The starting design is a nanobody against the Bacteriophage T5 Orf172 DNA-binding domain-containing protein of Trichomonas vaginalis, possibly a single domain of it.

Target: MISVRFYGTTAYLIDKSLIPIVLLWLDPVVGYNFITYGSFDSERCSEGLLYIVQKPKDFNTKRYKIGRTYNITQRYDSTVNRVKVVFVNDMRAAETELLEKFEKMYGAPTKGKETFEVDEIDKAIKLFDEVAEKYM

Starting nanobody: QVQLVESGGGLVQPGRSLRLSCAASGYTYYNNLMAWYRQAPGKQRELVASINIEGGIYYADSVKGRFTISRDNGKNTVYLQMNSLKPEDTAVYYCNVNPPSYWGQGTQVTVSS

In silico complex, binder last:
């Protein structure tokens, strides 16, 4: 028997297979996506990964991609350089602030992408860490 | 001071093999990518192969199945095993580590009859 506590309410579960049902009760979109895909829906779940990556086509350039994801290995294959990846409690808010600050510092990204021309990557990593810390 | 030192280049006949090595001293960023590039006369420098700290590998299509990249993370050293060499593999081969990007001086590989 498993007990789950949420907002001061305790539920007693006979089996771990009931966890998706409890998630449906707490947040139906999150619970539905967990049952369907084995993960939380990005629109409702706030937790996730914030990243700086570089794809092979951009190696040895100043172009870096900034973003958020629930699963970095599913989002990007193993050929990608994962310069920085951190877990944050509110990845949408964290990404929004990060993109705003990168745009101020490095100019507008490419249309439809979060790719920036970064002059000094160690300064960009420092900025990334400063933003991410607010949402840890 | 970061220094990259390549070795292992030379002149070989088509179909033969060479093994390149590159040690990166003074480089300290953990989440790094080590790579081999090459530049033939009159051409732009091109990515041949890369390997990240987790061991994830990329190969250019022109070398897949013939070249093997590997790294020793304890020595900050990257290797390129080049098998079944062709005349079109003739180039200066450069070692690279990133970020930030640092380059070696290059080692000449010549594949000729």
């Amino acid at each position: 028997m498993i007990s789950v506590r949420f907002y001061g309410t305790t539920a007693y579960l006979i089996d771990k297979s009931l966890i998706p049902i409890v998630l449906l009760w707490l947040d139906p979109v999150v619970g539905y996506n967990f049952i369907t895909y084995g993960s939380f829906d990005s629109e409702r779940c706030s937790e996730g990964l914030l990243y700086i990556v570089q794809k092979p086509k951009d190696f040895n350039t100043k172009r870096y991609k900034i973003g958020r994801t629930y699963n970095i290995t599913q989002r990007y294959d193993s050929t990608v350089n994962r310069v920085k990846v951190v877990f944050v409690n509110d990845m949408r808010a964290a990404e929004t602030e990060l993109l705003e600050k990168f745009e101020k510092m490095y100019g507008a990204p490419t249309k439809g992408k979060e790719t920036f021309e970064v002059d000094e990557i160690d300064k960009a990593i420092k900025l990334f860490d400063e933003v991410a810390e607010k949402y840890m | 001071q970061v220094q990259l030192v390549e070795s292992g280049g030379g002149l070989v006949q088509p179909g033969r093999s060479l093994r390149l090595s590159c040690a990166a001293s003074g480089y300290t960023y953990y989440n790094n990518l080590m790579a081999w590039y090459r530049q033939a006369p009159g051409k732009q420098r091109e990515l041949v192969a890369s390997i990240n700290i987790e061991g994830g590998i990329y190969y250019a299509d022109s070398v897949k199945g013939r070249f093997t990249i590997s790294r020793d993370n304890g020595k900050n050293t990257v290797y390129l095993q080049m098998n079944s060499l062709k005349p079109e593999d003739t180039a200066v081969y450069y070692c690279n580590v990133n970020p930030p990007s640092y380059w070696g001086q290059g080692t000449q590989v010549t594949v000729s009859s």

Numbering is sequential along each chain, not by an antibody scheme, and every mutation is in the binder. All structures and effects come from computation, not experiment.

The binder's Leu33, Leu47 and Ser50 gather around Phe59 in a target loop, while its Tyr37, Ser101 and Trp103 meet neighboring Asn60. In CDR2, Asn52 hydrogen-bonds to the target's backbone at Ser78 and Val80. CDR3's Pro99 rests against the target's Val83 and Ile121, and CDR1's Tyr29 reaches its Val83 and Ile125.

## Step 1: All three CDRs

What happens on changing leucine 33 to proline, isoleucine 57 to alanine and serine 101 to threonine?

Result: Predicted affinity decreases sharply. No reliable pose emerges. Leu33 lay against the target's Phe59 and Asn81, and proline both shortens that reach and constrains the backbone, but any of the three could be responsible.

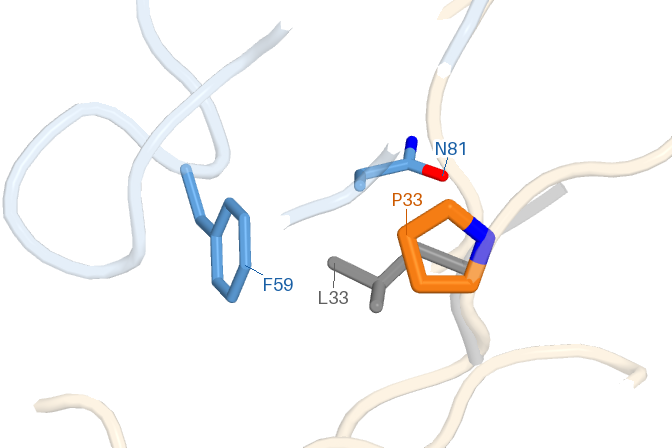
Leucine 33 to proline by the target's Phe59 and Asn81, overlaid on the earlier pose, with the old side chain gray, the new orange and target residues blue. These views use one predicted model apiece and draw its polar contacts as dashes; the description keeps to bonds found in a majority of the models.

## Step 2: Three asparagines

What about asparagine 31 to serine and asparagine 32 to tyrosine in CDR1, with asparagine 52 to serine in CDR2?

Result: The variant badly underperforms in silico. Its placement is uncertain. The CDR1 pair only grazed the target, whereas Asn52 bonded to its backbone, which shorter serine may reach less easily.

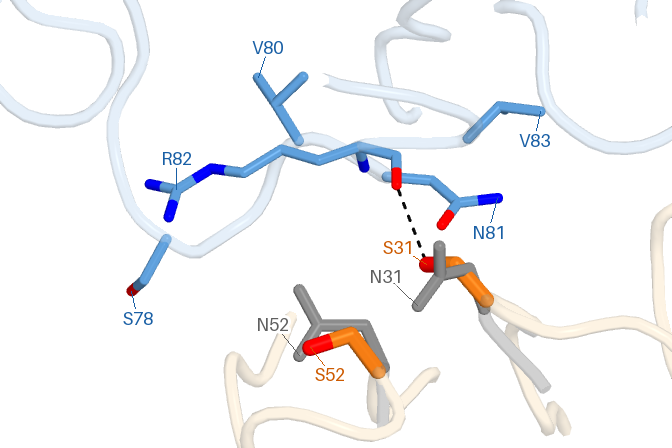
Asparagines 31 and 52 to serine, with the target's Ser78 and Val80 to Val83.

## Step 3: Larger side chains

How does the design take glycine 56 to lysine in CDR2, plus asparagine 98 to tyrosine and proline 99 to valine in CDR3?

Result: The calculation strongly disfavors it. No dependable complex is predicted. Valine is nonpolar, suiting the target's Val83 and Ile121, but lacks the ring that may shape CDR3.

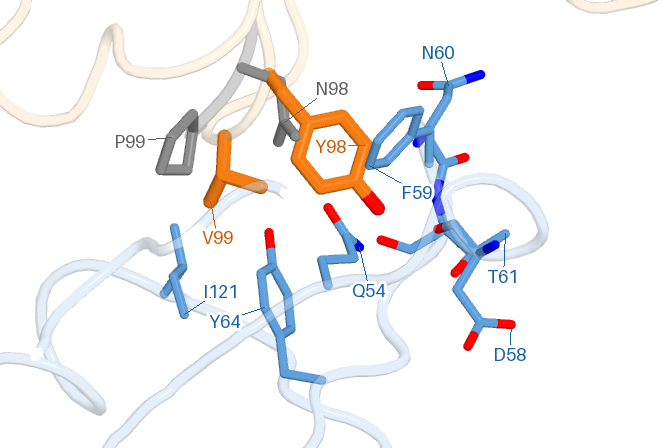
Proline 99 to valine and asparagine 98 to tyrosine, overlaid on the earlier pose near the target's Phe59, Asn60, Tyr64 and Ile121.

## Step 4: Positions 33 and 101

What do leucine 33 to proline and serine 101 to threonine do with Ile57 left in place?

Result: The pair is far inferior by the score. The pose is again unresolved, so step 1's loss does not require Ala57. The contacts with the target's Phe59 or Asn60 may be disturbed.

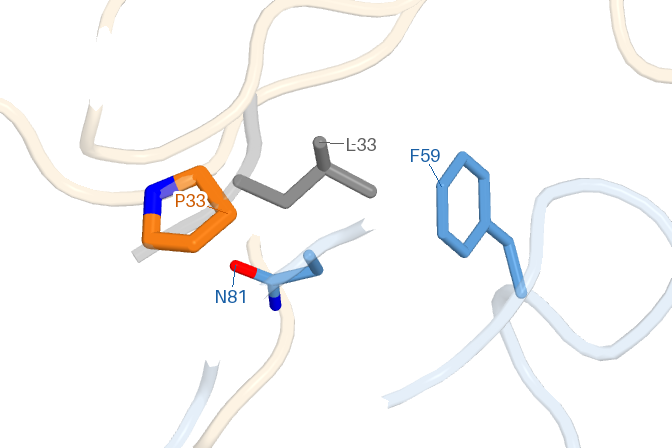
Leucine 33 to proline, overlaid on the earlier pose beside the target's Phe59 and Asn81.

## Step 5: Two threonines

And if serine 101 to threonine is paired with asparagine 52 to threonine?

Result: Predicted affinity increases, and both mutations carry forward. Thr101 keeps the hydrogen bond to the target's Asn60 and adds packing, plausibly through its extra methyl. The binder's Asn98 now bonds to Asn60 too, while Thr52 gives up the backbone bonds. Neither mutation is isolated, but Thr101's presence here points to proline as step 4's difficulty.

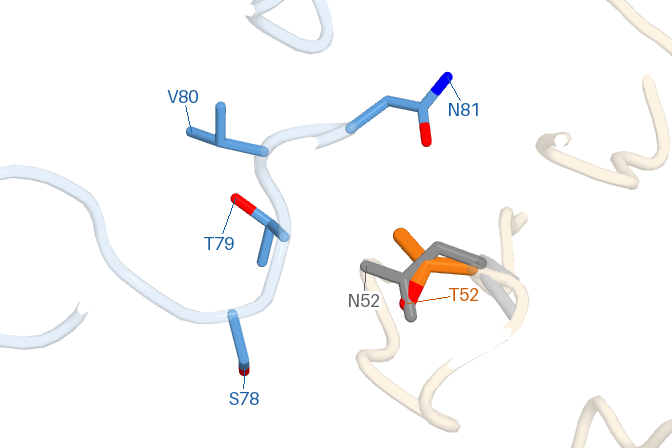
Asparagine 52 to threonine beside the target's Ser78 to Asn81.

## Step 6: Longer polar side chains

What follows from asparagine 31 to glutamine and threonine 52 to arginine?

Result: This falls far below the best design so far by the score. Arg52 bonds to the target's backbone at Ser78 and Val80, but sits near its Arg82, where like charges probably repel. The binder's positions 29 and 31 both lose their bonds to the target's Val83 backbone.

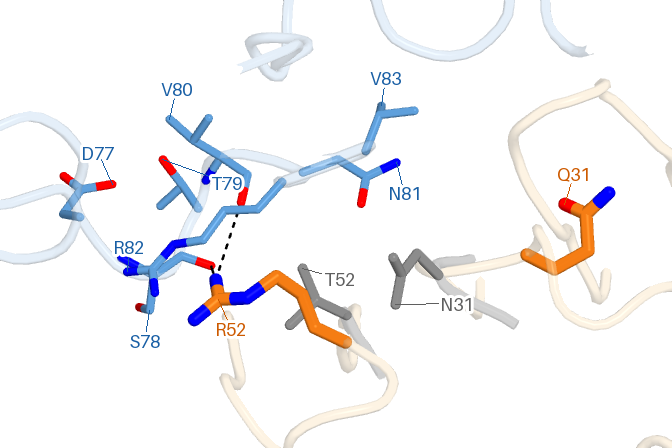
Threonine 52 to arginine and asparagine 31 to glutamine, along the target's Asp77 to Val83.

## Step 7: Positions 52 and 99

How does returning threonine 52 to asparagine, alongside proline 99 to threonine, compare?

Result: Predicted affinity drops steeply. Asn52 bonds to the target's Ser78 backbone and Thr99 to its Asn81, but proline's contact with target Tyr64 goes, as does the binder's Tyr29 hold on Val83 and Ile125. New hydrogen bonds apparently do not compensate.

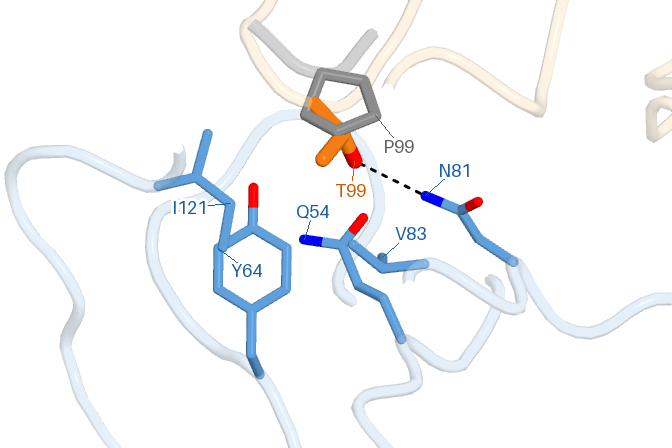
Proline 99 to threonine among the target's Tyr64, Asn81, Val83 and Ile121.

## Step 8: Moving an aromatic ring

Consider glycine 56 to tyrosine and tyrosine 58 to isoleucine in CDR2, with threonine 101 to asparagine: what changes?

Result: The set is heavily disfavored by the calculation. Tyr56 meets the target's Ser78, and Ile58 touches target Pro56 instead of Thr79. Asn101 abandons the target's Asn60, and CDR1's bonds to Val83 vanish. These losses seem to outweigh a new salt bridge from binder Glu54 to target Arg82.

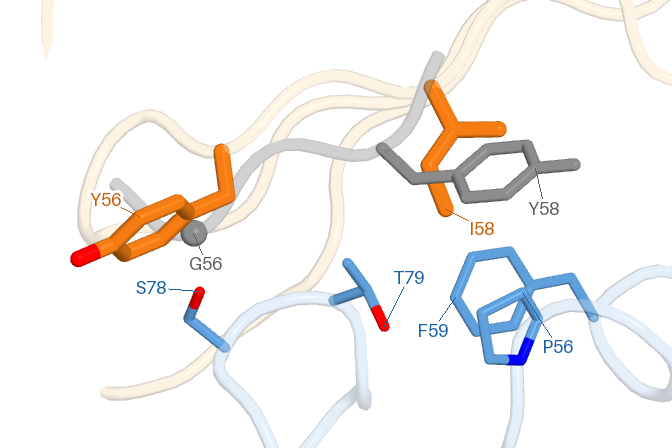
Tyrosine 58 to isoleucine and glycine 56 to tyrosine, with the target's Pro56, Phe59, Ser78 and Thr79.

## Step 9: Two glutamates and a leucine

What comes of glycine 56 to leucine, isoleucine 57 to glutamate and asparagine 98 to glutamate?

Result: The variant underperforms by a wide margin in silico. It finds no convincing pose. Asn98 bonded to the target's Asn60, and glutamate, longer and unable to donate a side-chain hydrogen bond, may substitute poorly.

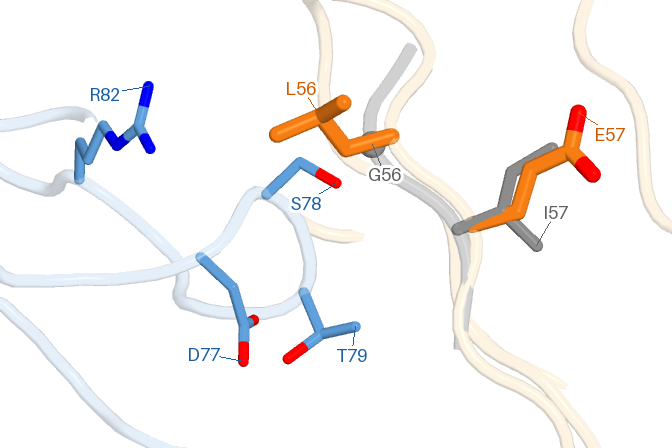
Glycine 56 to leucine and isoleucine 57 to glutamate, overlaid on the earlier pose by the target's Asp77 to Thr79 and Arg82.

## Step 10: Nonpolar to polar

How do leucine 33 to threonine and proline 99 to glutamine fare?

Result: Predicted affinity decreases greatly. The complex is poorly defined. Both bring polar groups toward greasy target surfaces, Phe59 for position 33 and Val83 and Ile121 for position 99, which may be costly.

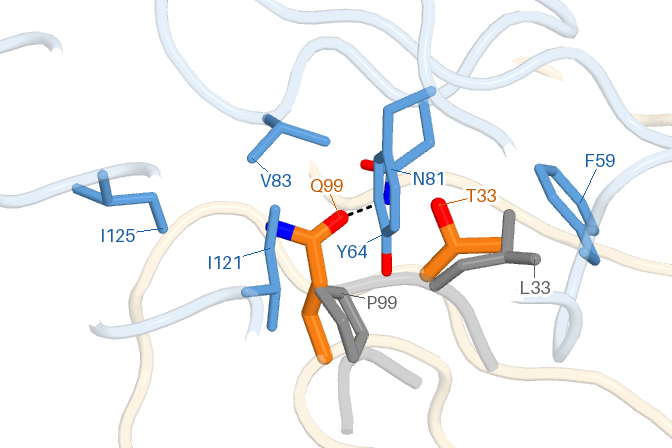
Proline 99 to glutamine and leucine 33 to threonine, near the target's Phe59, Tyr64, Val83 and Ile121.

## Step 11: Positions 31, 50 and 99

What of asparagine 31 to arginine, serine 50 to asparagine and proline 99 to glycine?

Result: The score rates this much inferior. No trustworthy pose remains. Glycine removes the ring that met the target's Tyr64, Val83 and Ile121, while Asn50 might crowd its Phe59.

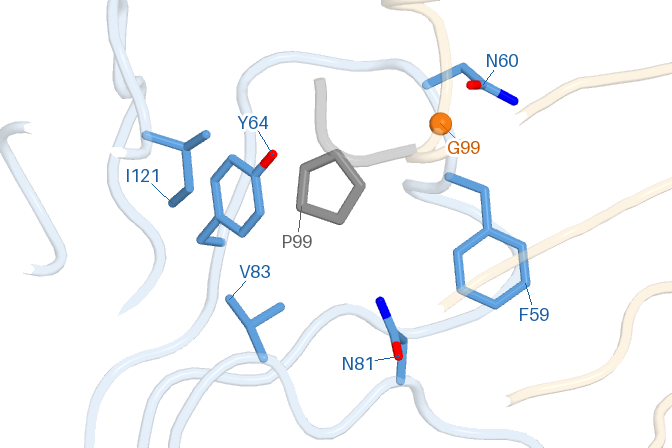
Proline 99 to glycine, overlaid on the earlier pose near the target's Tyr64, Val83 and Ile121.

## Step 12: Aromatics in CDR1

Where do asparagine 31 to phenylalanine and leucine 33 to tyrosine lead?

Result: They are strongly disfavored by the calculation. Tyr33 still meets the target's Phe59 and Asn81, but the binder shifts, perhaps to accommodate the bulk. Phe31 makes no lasting contact, and Tyr29 leaves the target's Val83 and Ile125.

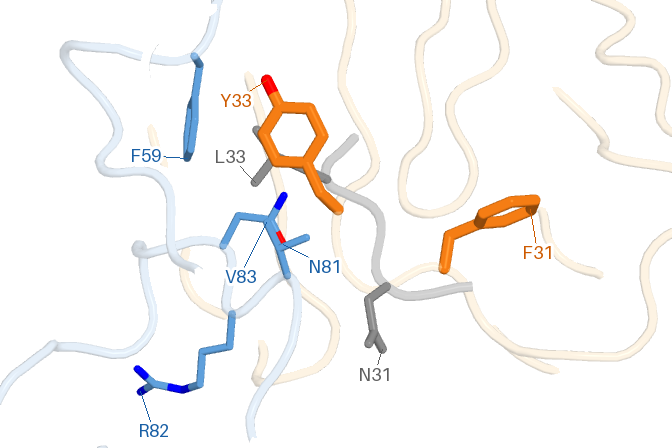
Leucine 33 to tyrosine and asparagine 31 to phenylalanine, with the target's Phe59 and Asn81 to Val83.

## Step 13: Rings in CDR2 and CDR3

What is the effect of isoleucine 53 to tyrosine with asparagine 98 to histidine?

Result: The pair underperforms in silico. Position 53 stays off the interface. His98 lies against the target's Phe59 and Asn60, but its hydrogen bond moves from Asn60 to target Gln54, and CDR1 loses its bonds to Val83.

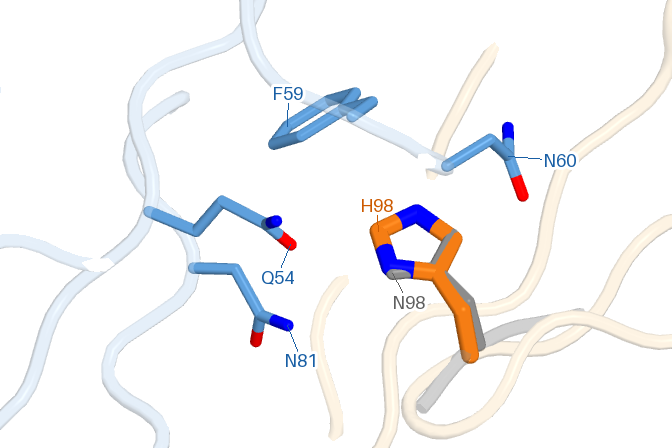
Asparagine 98 to histidine among the target's Gln54, Phe59, Asn60 and Asn81.

## Step 14: Positions 31, 33 and 57

How do asparagine 31 to tryptophan, leucine 33 to proline and isoleucine 57 to alanine behave together?

Result: They outperform the best design so far in silico, and all three carry forward. Pro33 keeps the contacts with the target's Phe59 and Asn81, and Ala57 merely brushes Thr79. Trp31 has no stable partner, and Tyr29 releases the target's Val83 and Ile125. CDR2 may compensate: Thr52 bonds to the target's Ser78 backbone and presses against Thr79, while Glu54 forms a salt bridge with Arg82.

Step 1 shares every mutation now present except Trp31 and Thr52, so context matters, though the contacts do not show exactly why.

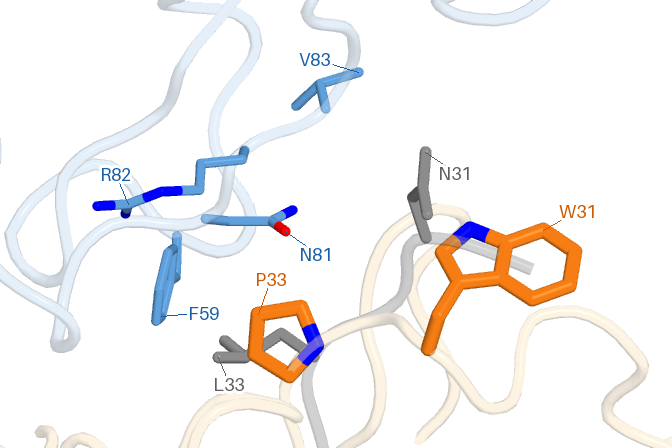
Asparagine 31 to tryptophan and leucine 33 to proline, with the target's Phe59 and Asn81 to Val83.

## Step 15: Positions 32 and 101

What happens with asparagine 32 to isoleucine and a return of threonine 101 to serine?

Result: Predicted affinity falls markedly. Ser101 keeps the hydrogen bond to the target's Asn60 but loses the packing, consistent with a useful methyl. Ile32 also loses a faint contact with target Asn81, so the cause may be shared.

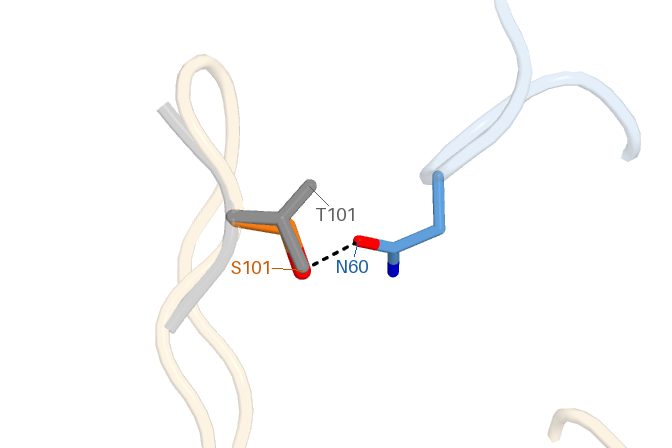
Threonine 101 to serine at the target's Asn60, with the old binder overlaid on the new pose.

## Step 16: Two CDR2 positions

How does the design respond to serine 50 to aspartate and alanine 57 to leucine?

Result: It is far inferior by the score. The binder cannot be placed with confidence. Ser50 sat against the target's Phe59, where a larger, charged side chain would probably fit poorly, though Leu57 may contribute.

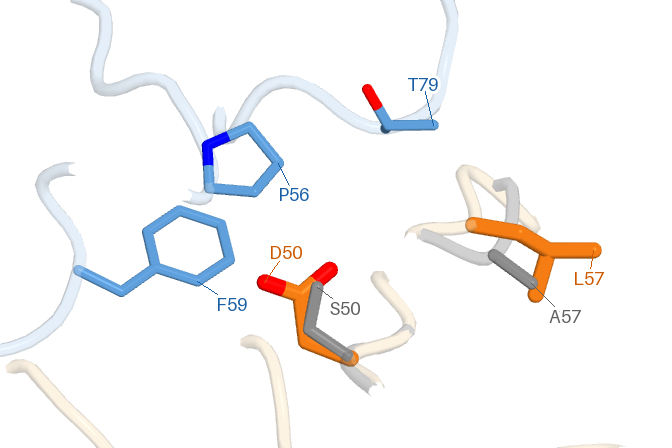
Serine 50 to aspartate and alanine 57 to leucine, overlaid on the earlier pose near the target's Pro56, Phe59 and Thr79.

## What the target wants

The best design overall comes from step 14, with Trp31, Pro33, Thr52, Ala57 and Thr101. Its modelled interface is confident, and its predicted affinity far exceeds the start's.

Final nanobody: QVQLVESGGGLVQPGRSLRLSCAASGYTYYWNPMAWYRQAPGKQRELVASITIEGGAYYADSVKGRFTISRDNGKNTVYLQMNSLKPEDTAVYYCNVNPPTYWGQGTQVTVSS

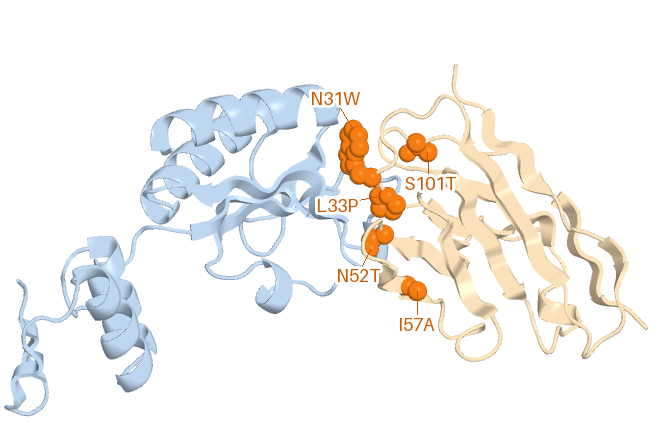
The final complex, with the target pale blue, the binder pale orange and the mutated side chains as orange spheres.

Since mutations always come in groups, these preferences are inferences. Against the target's Phe59, the predictions favor nonpolar leucine or, in the right context, proline at binder position 33, with small Ser50. Around its Asn60, they favor neutral hydrogen-bonding partners, the binder's Tyr37, Asn96 and Thr101, supported by Asn98 and Trp103.

In CDR2, they favor Thr52 along the target's Ser78 and Thr79, aromatic Tyr58 over its Pro56 and Thr79, and acidic Glu54 opposite its Arg82. The binder's Pro99 supplies a compact nonpolar contact with target Ile121, while CDR1's bonds to Val83 appear dispensable when other contacts compensate.

The predictions disfavor variants that put positive charge near the target's Arg82, enlarge the binder's Ser50 or Gly56, or replace its Asn98 or Pro99.